# Mutating a minibinder against a DUF4365 protein

The target is a DUF4365 domain-containing protein from Bacteroidota: MSKRNLNKHLIGLTGEYFVAGMMSLNGWVASLTLKNYPDVDIFGLNPETGINVNIQVKTIRNGKSYPIGLTHATIDKAKDKITCPYVFVHIDKNNDVRYFIISRKELINVIKTSDKDYLNKPRKKPVKQTNPVGIPLRYLEPYEDKWNNIWKK

The starting design is an 89-residue minibinder: MKKKLFNSKNPKFARLIKMFNYLKNLVIELAKKKGVDLTKLFKILAEIEALISKMYKKGMSDKDFEKIMSKLEAFAKEFLKLLSKLEKK

The two are predicted to dock like this:
């Protein structure tokens, strides 16, 4: 494992702990999943309602786009890949942290919209359909600090 | 880390304790890495622990809450600074 891969793991874990901390400030229970648990990073509980939810956390540092594990060819599988609400964490060059909280249903729509916009840009070469899809940060801006979205389906 | 919304139905003090415990876990993860000077982080943690201990006995004012939140922000910034140094190694 390279030094870069070890640091990416620690950056991801940092995002998860930051999200758990922010959930605690909102009065919610957060429990981090065991390592290698697929597709869920946090189990959330709202003690007022008794509702629990699976949560996925995606963290980037100084980047402008989030990888989501889909390609342009597999966009129609977004509903199978995205199974829970997401918290996106952005750490900028000044170590300022921003959070974007989006429900499953809204995230699926954002993924499809951002991909459609990307594919519609004029280009000299066709986009290779096996290339990975990223969600540009600008598509997540409406969801900044919307912590109550974590309970929406 | 921004100052953010409180859910008014849960005690502020309990929320701070939970957040602090999550941040302490990050120190454990960072301590596993060689060549990281944790002195400043431990100093900030000790300051937060002292404030929490005092407030546990006599309760927490809004001013006390803001003071702890400021120190938690300082902790997060120092942690991210050290993490950035690891990325360059």
């Amino acid at each position: 494992m390279s030094k870069r891969n070890l640091n990416k793991h620690l950056i991801g874990l940092t995002g998860e702990y930051f999200v758990a901390g922010m959930m605690s400030l909102n009065g919610w229970v957060a429990s981090l999943t065991l390592k290698n648990y697929p597709d869920v990073d946090i189990f959330g509980l709202n003690p007022e309602t008794g509702i629990n939810v699976n949560i996925q956390v995606k963290t980037i540092r100084n980047g402008k786009s989030y990888p989501i594990g889909l390609t342009h060819a597999t966009i129609d599988k977004a509903k199978d890949k995205i199974t829970c609400p997401y918290v996106f964490v952005h750490i900028d060059k000044n170590n300022d942290v921003r959070y974007f909280i989006i429900s499953r249903k809204e995230l699926i729509n954002v993924i499809k919209t951002s991909d459609k916009d990307y594919l519609n840009k004029p280009r000299k070469k066709p986009v290779k359909q096996t290339n990975p899809v990223g969600i540009p940060l600008r598509y997540l801006e409406p969801y900044e600090d919307k912590w109550n979205n974590i309970w929406k389906k | 880390m921004k100052k953010k919304l409180f859910n008014s139905k849960n005690p502020k003090f309990a929320r701070l304790i939970k957040m602090f415990n999550y941040l302490k876990n990050l120190v454990i993860e960072l301590a596993k890495k060689k060549g990281v000077d944790l002195t400043k982080l431990f100093k900030i943690l000790a300051e937060i622990e002292a404030l929490i201990s005092k407030m546990y006995k006599k309760g927490m004012s809004d001013k006390d809450f803001e003071k702890i939140m400021s120190k938690l922000e300082a902790f997060a910034k120092e942690f991210l600074k050290l993490l950035s140094k690891l990325e360059k190694k």

The site centres on a target helix that displays Leu10, Ile11, Leu13, Thr14, Tyr17, Phe18, Gly21 and Leu25. This largely nonpolar surface is bordered by strands carrying the target's Arg61, Ile91 and Asp96, and the binder lays its first and third helices against it.

Every structure here is predicted, and every effect comes from comparing computed interfaces, with nothing measured. Each mutant is made from, and compared with, the best design so far, called the template.

1. Q: Binder Met19 rests on target Gly21 and Leu25, binder Phe79 on target Thr14, and the backbone of binder Leu86 hydrogen-bonds to target Asn7. What do Met19→Lys, Phe79→Arg and Leu86→Pro do together? A: The predicted effect is strongly negative, and the template stays. The mutant cannot be placed on the target with confidence. Two charges land at greasy contacts and a proline enters a helix, so any of the three could be responsible.

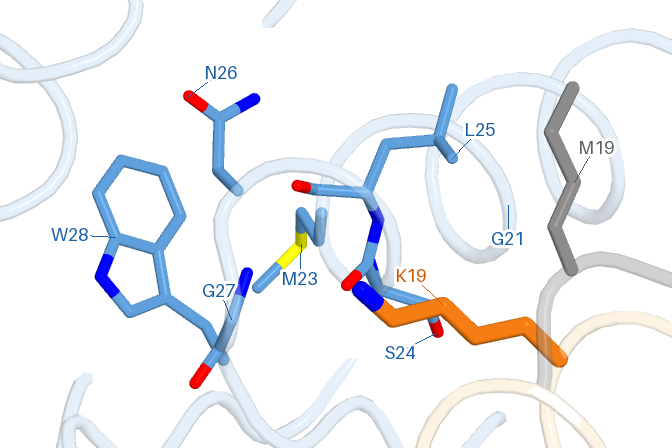
Met19→Lys, with the mutant laid onto the template's pose near target Gly21, Ser24 and Leu25; the old side chain is gray, the new one orange and the target's residues blue. Here and below, any dashes link polar atoms that lie close in one sampled model; some don't hold up in repeat predictions, and the text doesn't count them.

2. Q: Binder Leu16, in the first helix, only grazes target Leu25. What happens with Leu16→Ala? A: The mutant is dropped, with a strongly negative predicted effect. No reliable complex emerges, which so faint a contact does not explain. The leucine may support the binder's own fold.

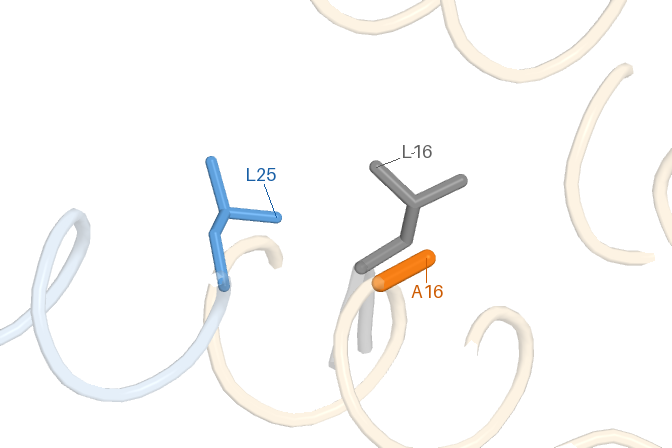
Leu16→Ala beside target Leu25.

3. Q: Binder Glu29 lies against target Leu13. How does the charge reversal Glu29→Arg fare? A: Its predicted effect is neutral, so the template keeps glutamate. Arginine holds the same contact and adds a hydrogen bond to target Tyr17, which suggests that the sign of the charge matters little here.

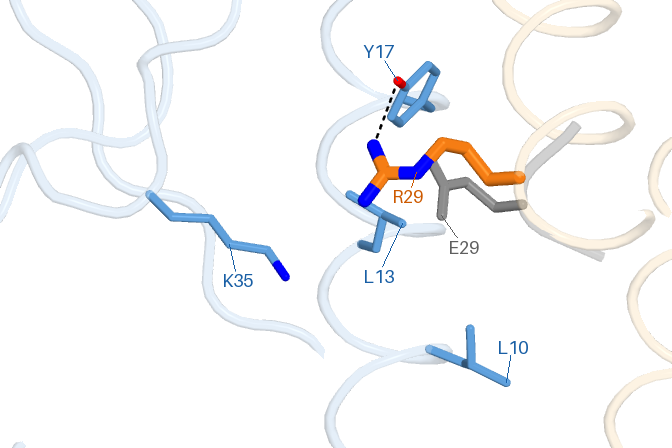
Glu29→Arg among target Leu10, Leu13, Tyr17 and Lys35.

4. Q: Binder Asn7 sits in a loop, just brushing target Asn26 and Glu48. What does Asn7→Thr do? A: The predicted effect is negative, and asparagine stays. Threonine makes no consistent contact with the target. Since little contact is lost, the cause may be that a branched side chain suits the loop's shape less well.

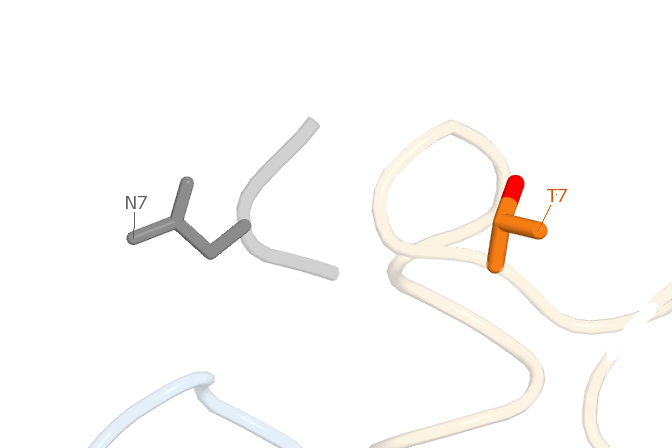
Asn7→Thr, with the template laid onto the mutant's pose and no target residue close enough to draw.

5. Q: In the third helix, binder Met69 touches target Leu25. Binder Leu80 nestles among target Phe18, Ile91 and Asn95, its backbone hydrogen-bonded to target Arg61. Binder Glu87 meets target Ile11 and forms a salt bridge with that arginine. What follows from Met69→Thr, Leu80→Arg and Glu87→Asp? A: Together they have a strongly negative predicted effect and are discarded. The binder's placement becomes uncertain. Plausibly arginine fits poorly into a mostly nonpolar pocket near another positive charge, or the shorter aspartate strains the salt bridge.

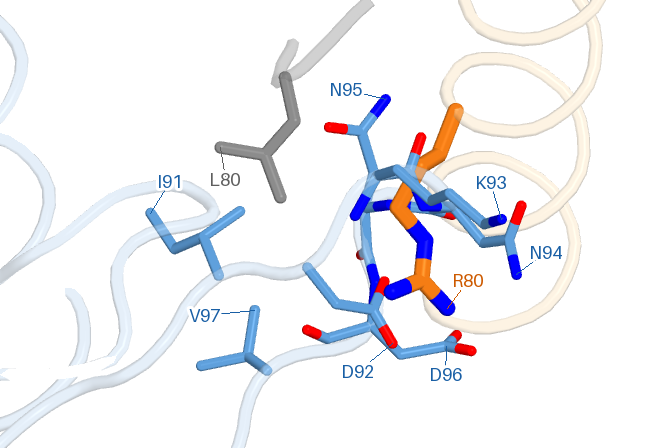
Leu80→Arg, with the mutant laid onto the template's pose near target Ile91, Asn95, Asp96 and Val97.

6. Q: Binder Arg15 stretches over target Ser24, Leu25 and Gly27, hydrogen-bonding to the leucine's backbone. What about Arg15→His? A: Here the predicted effect is negative, leaving the template as it is. Histidine contacts only target Gly27 and bonds to its backbone. Binder Leu5 gains target Asp145, but binder Tyr22 loses target Gly21 and binder Leu23 loses target Phe18. Arginine's reach across the end of the target helix probably helps seat the binder's first helix.

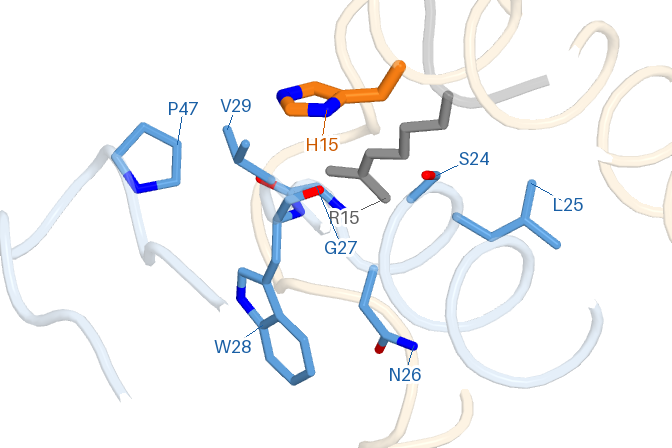
Arg15→His near target Ser24, Leu25, Asn26 and Gly27.

7. Q: Binder Ala76 touches target Phe18, while the backbones of binder Leu86 and Lys89 hydrogen-bond to target Asn7 and Lys3, respectively. What do Ala76→Lys, Leu86→Trp and Lys89→Gln do together? A: The predicted effect is positive, and all three enter the template. The lysine still touches target Phe18 and hydrogen-bonds to target Tyr99, the tryptophan covers target Lys3, Leu6 and Asn7, and the glutamine keeps the backbone bond. Binder Glu29, Phe65 and Lys77 also pick up target Leu10, Leu25 and Asn95, respectively. Larger side chains seem to widen the interface, though no single mutation can take the credit.

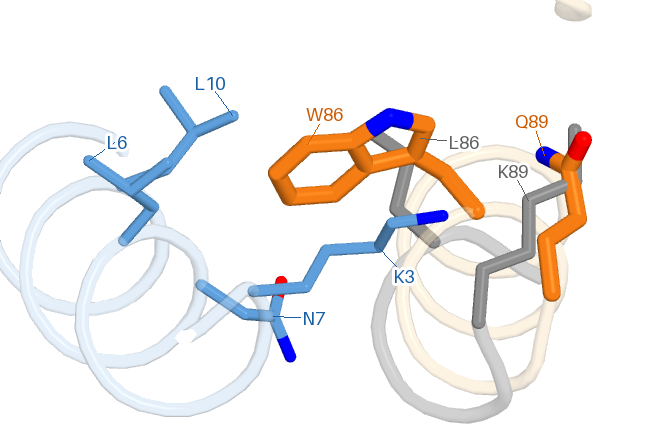
Leu86→Trp and Lys89→Gln beside target Lys3, Leu6, Asn7 and Leu10.

8. Q: Binder Tyr22 sits against target Tyr17, Ala20, Gly21 and Ser24 and hydrogen-bonds to the backbone of target Ala30. What happens when Tyr22→Phe removes its hydroxyl? A: This mutant becomes the template, with a positive predicted effect. The ring keeps its four neighbours and, in place of the hydrogen bond, presses against target Ala30 and Leu32, while binder Arg15 loses target Asn26. A plain ring likely suits this mostly nonpolar hollow, where one hydrogen bond may not repay the cost of taking a hydroxyl out of water.

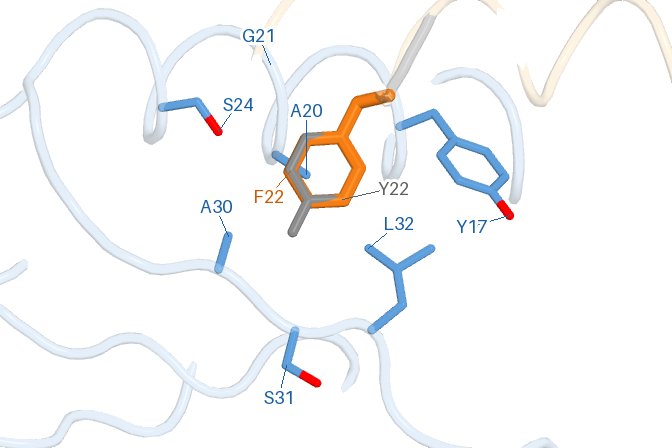
Tyr22→Phe among target Tyr17, Ala20, Gly21, Ala30 and Leu32.

9. Q: Binder Lys18 makes only glancing contact with target Ser24. How does Lys18→Leu fare? A: It has a negative predicted effect and is not kept. Leucine is just as marginal a neighbour of that serine, so the contacts offer no explanation. The position may be exposed to water, where lysine is more at home.

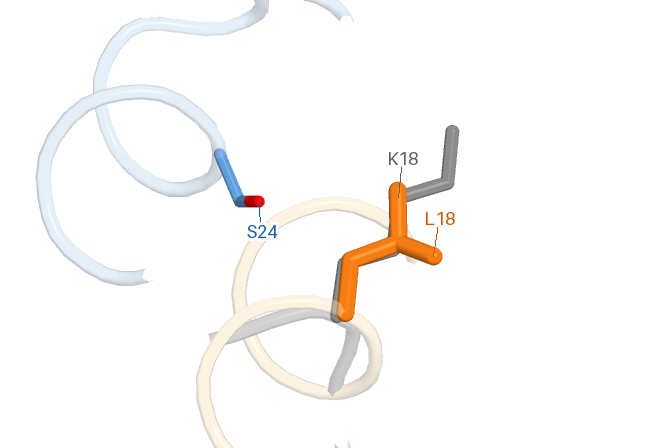
Lys18→Leu beside target Ser24.

10. Q: Binder Leu26 fits among target Thr14, Tyr17 and Phe18. Binder Lys77 touches target Asn95 and forms a salt bridge with target Asp96, and binder Lys81 skims the same asparagine. What comes of Leu26→Val, Lys77→Leu and Lys81→His? A: Strongly negative is the predicted effect, and none is retained. No dependable binding arrangement is found. Shortening a central side chain and removing a salt bridge are both plausible causes that this mutant cannot separate.

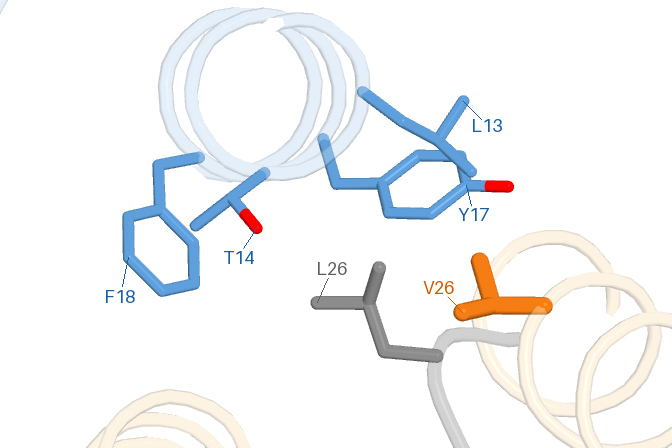
Leu26→Val among target Leu13, Thr14, Tyr17 and Phe18.

11. Q: Binder Ser84 lies just within reach of target Arg61. What does Ser84→Asn do? A: The template stands, as the predicted effect is neutral. Asparagine also only brushes the arginine, so either small polar residue appears to serve.

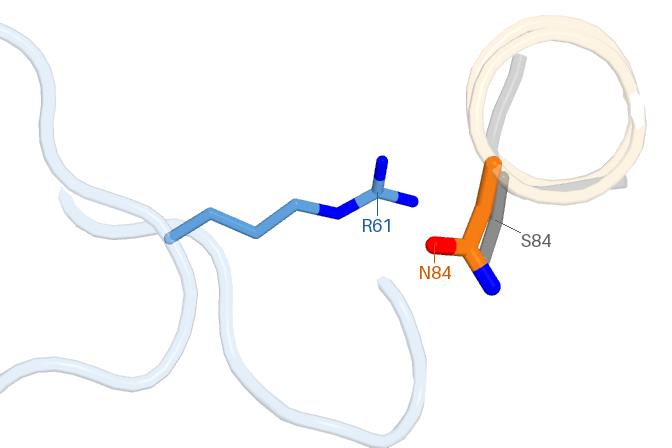
Ser84→Asn beside target Arg61.

12. Q: Binder Met69 leans on target Leu25. What does Met69→Thr do by itself? A: Alone, its predicted effect is neutral, and methionine remains. Threonine preserves the contact. Although the template has since changed, this points to Leu80→Arg, Glu87→Asp or both as the likelier trouble in mutant 5.

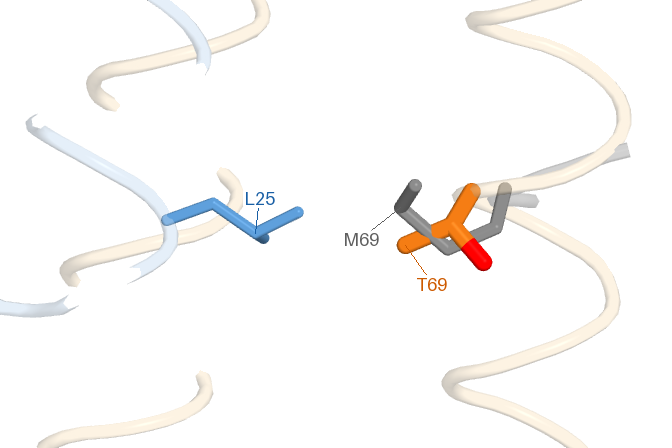
Met69→Thr beside target Leu25.

13. Q: Along the first helix, binder Leu23 meets target Phe18, binder Asn25 meets target Tyr17, and binder Glu29 meets target Leu10 and Leu13. How do Leu23→Thr, Asn25→His and Glu29→Lys fare? A: Their combined predicted effect is negative, so they are set aside. The threonine has no steady target partner, the histidine stays on target Tyr17, and the lysine touches target Leu13 and Tyr17. Binder Arg15 regains target Asn26. Losing nonpolar cover on target Phe18 is a reasonable, though unproven, explanation.

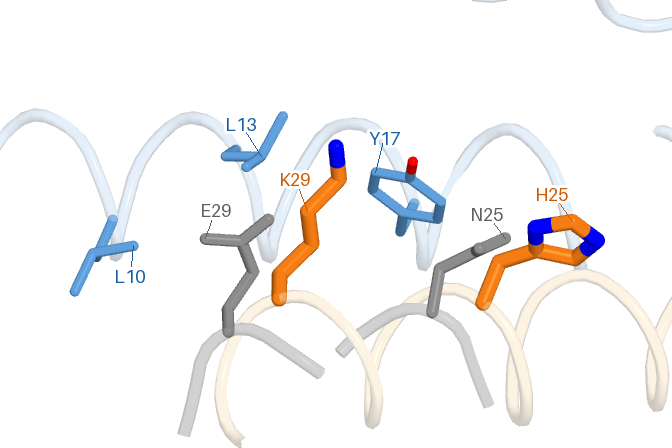
Glu29→Lys and Asn25→His near target Leu10, Leu13 and Tyr17.

14. Q: With binder Leu23 still against target Phe18, what happens with Leu23→Phe? A: A positive predicted effect carries it into the template. The new ring keeps the same partner, and its broader aromatic surface probably fits it better. Elsewhere, binder Arg15 gains target Asn26, binder Lys33 takes over from binder Glu29 on target Leu10, and binder Trp86 lets go of target Lys3.

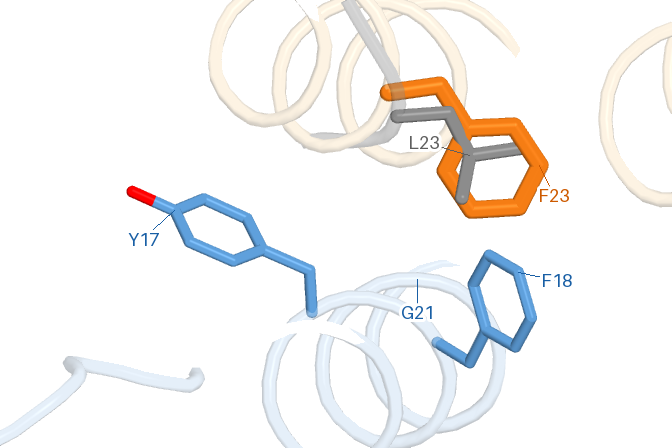
Leu23→Phe near target Tyr17, Phe18 and Gly21.

15. Q: Binder Phe79 rests on target Thr14. What about Phe79→Met? A: Phenylalanine stays, because the predicted effect is negative. Methionine only skims target Thr14 and Phe18. Binder Glu29 and Leu83 gain target Tyr17 and Thr14, respectively, and binder Ser84 hydrogen-bonds to target Arg61, but these additions apparently cannot replace the rigid ring's bulk.

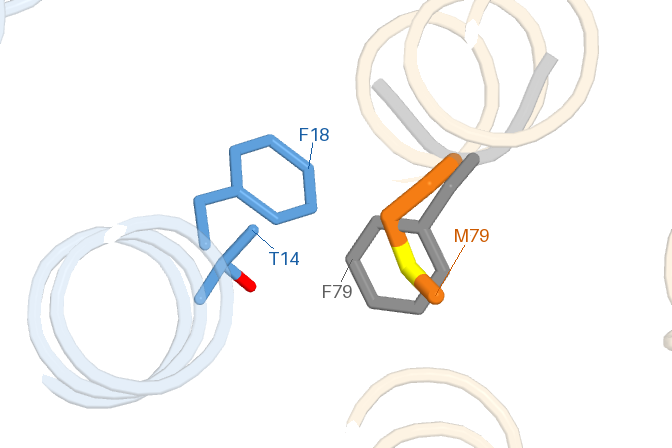
Phe79→Met beside target Thr14 and Phe18.

16. Q: Binder Lys18 grazes target Ser24, binder Lys76 touches target Phe18 and bonds to target Tyr99, and binder Glu87 now touches target Asn7 while pairing with target Arg61. What follows from Lys18→Glu, Lys76→Gly and Glu87→Leu? A: The predicted effect is strongly negative, and the template is unchanged. The glutamate lightly brushes target Ser24, Trp28 and Val29, the glycine hardly reaches target Phe18, and the leucine keeps only target Asn7. Binder Ser84 gains a hydrogen bond to target Arg61 as binder Leu80 loses its own, and binder Leu83 leaves target Ile11. The lost polar links and glycine's tendency to loosen helices could all contribute.

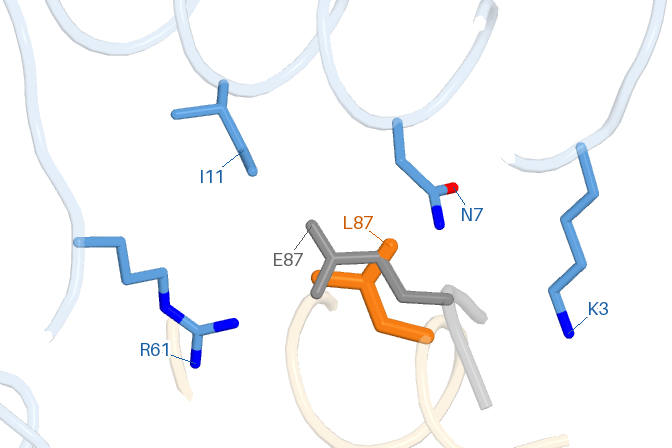
Glu87→Leu among target Lys3, Asn7, Ile11 and Arg61.

The best design overall is mutant 14, which carries Tyr22→Phe, Leu23→Phe, Ala76→Lys, Leu86→Trp and Lys89→Gln. Against the start, the predicted effect is strongly positive, and the interface is modelled with confidence.

Its sequence is: MKKKLFNSKNPKFARLIKMFNFFKNLVIELAKKKGVDLTKLFKILAEIEALISKMYKKGMSDKDFEKIMSKLEAFKKEFLKLLSKWEKQ

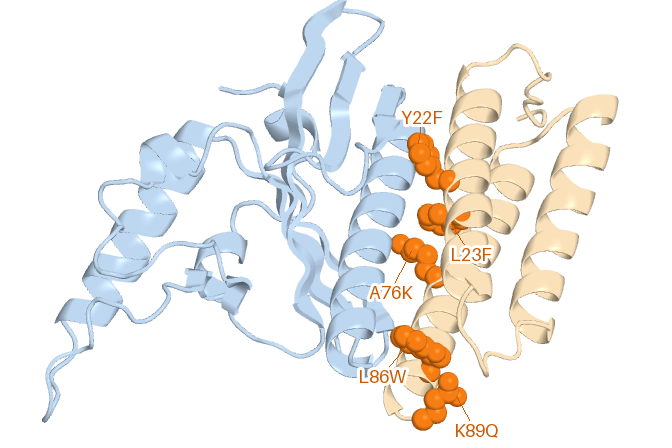
The whole final complex, with the target pale blue, the binder pale orange and the side chains that differ from the start as orange spheres.

For this target, the predictions favor large nonpolar side chains along the site's main helix. Binder Phe22 fills the hollow around target Ala20, Gly21, Ala30 and Leu32, binder Phe23 meets target Phe18, and binder Phe79 covers target Thr14. Binder Met19, Leu26, Leu80 and Leu83 complete this surface, although none is tested alone.

At the rim, they favor a long arginine at binder position 15. The best design also pairs binder Lys76, Lys77 and Glu87 with target Tyr99, Asp96 and Arg61, respectively, and lays binder Trp86 on target Leu6 and Asn7, but the evidence for these comes only from combined mutations. Binder positions 29, 69 and 84 tolerate the single substitutions tried.

The predictions disfavor mutants that put charges into the nonpolar face, shrink its side chains, remove the salt bridges or bring proline or glycine into the third helix, though most of these changes come in groups. They also favor keeping binder Asn7, Lys18 and especially Leu16, which appear to matter despite scarcely touching the target.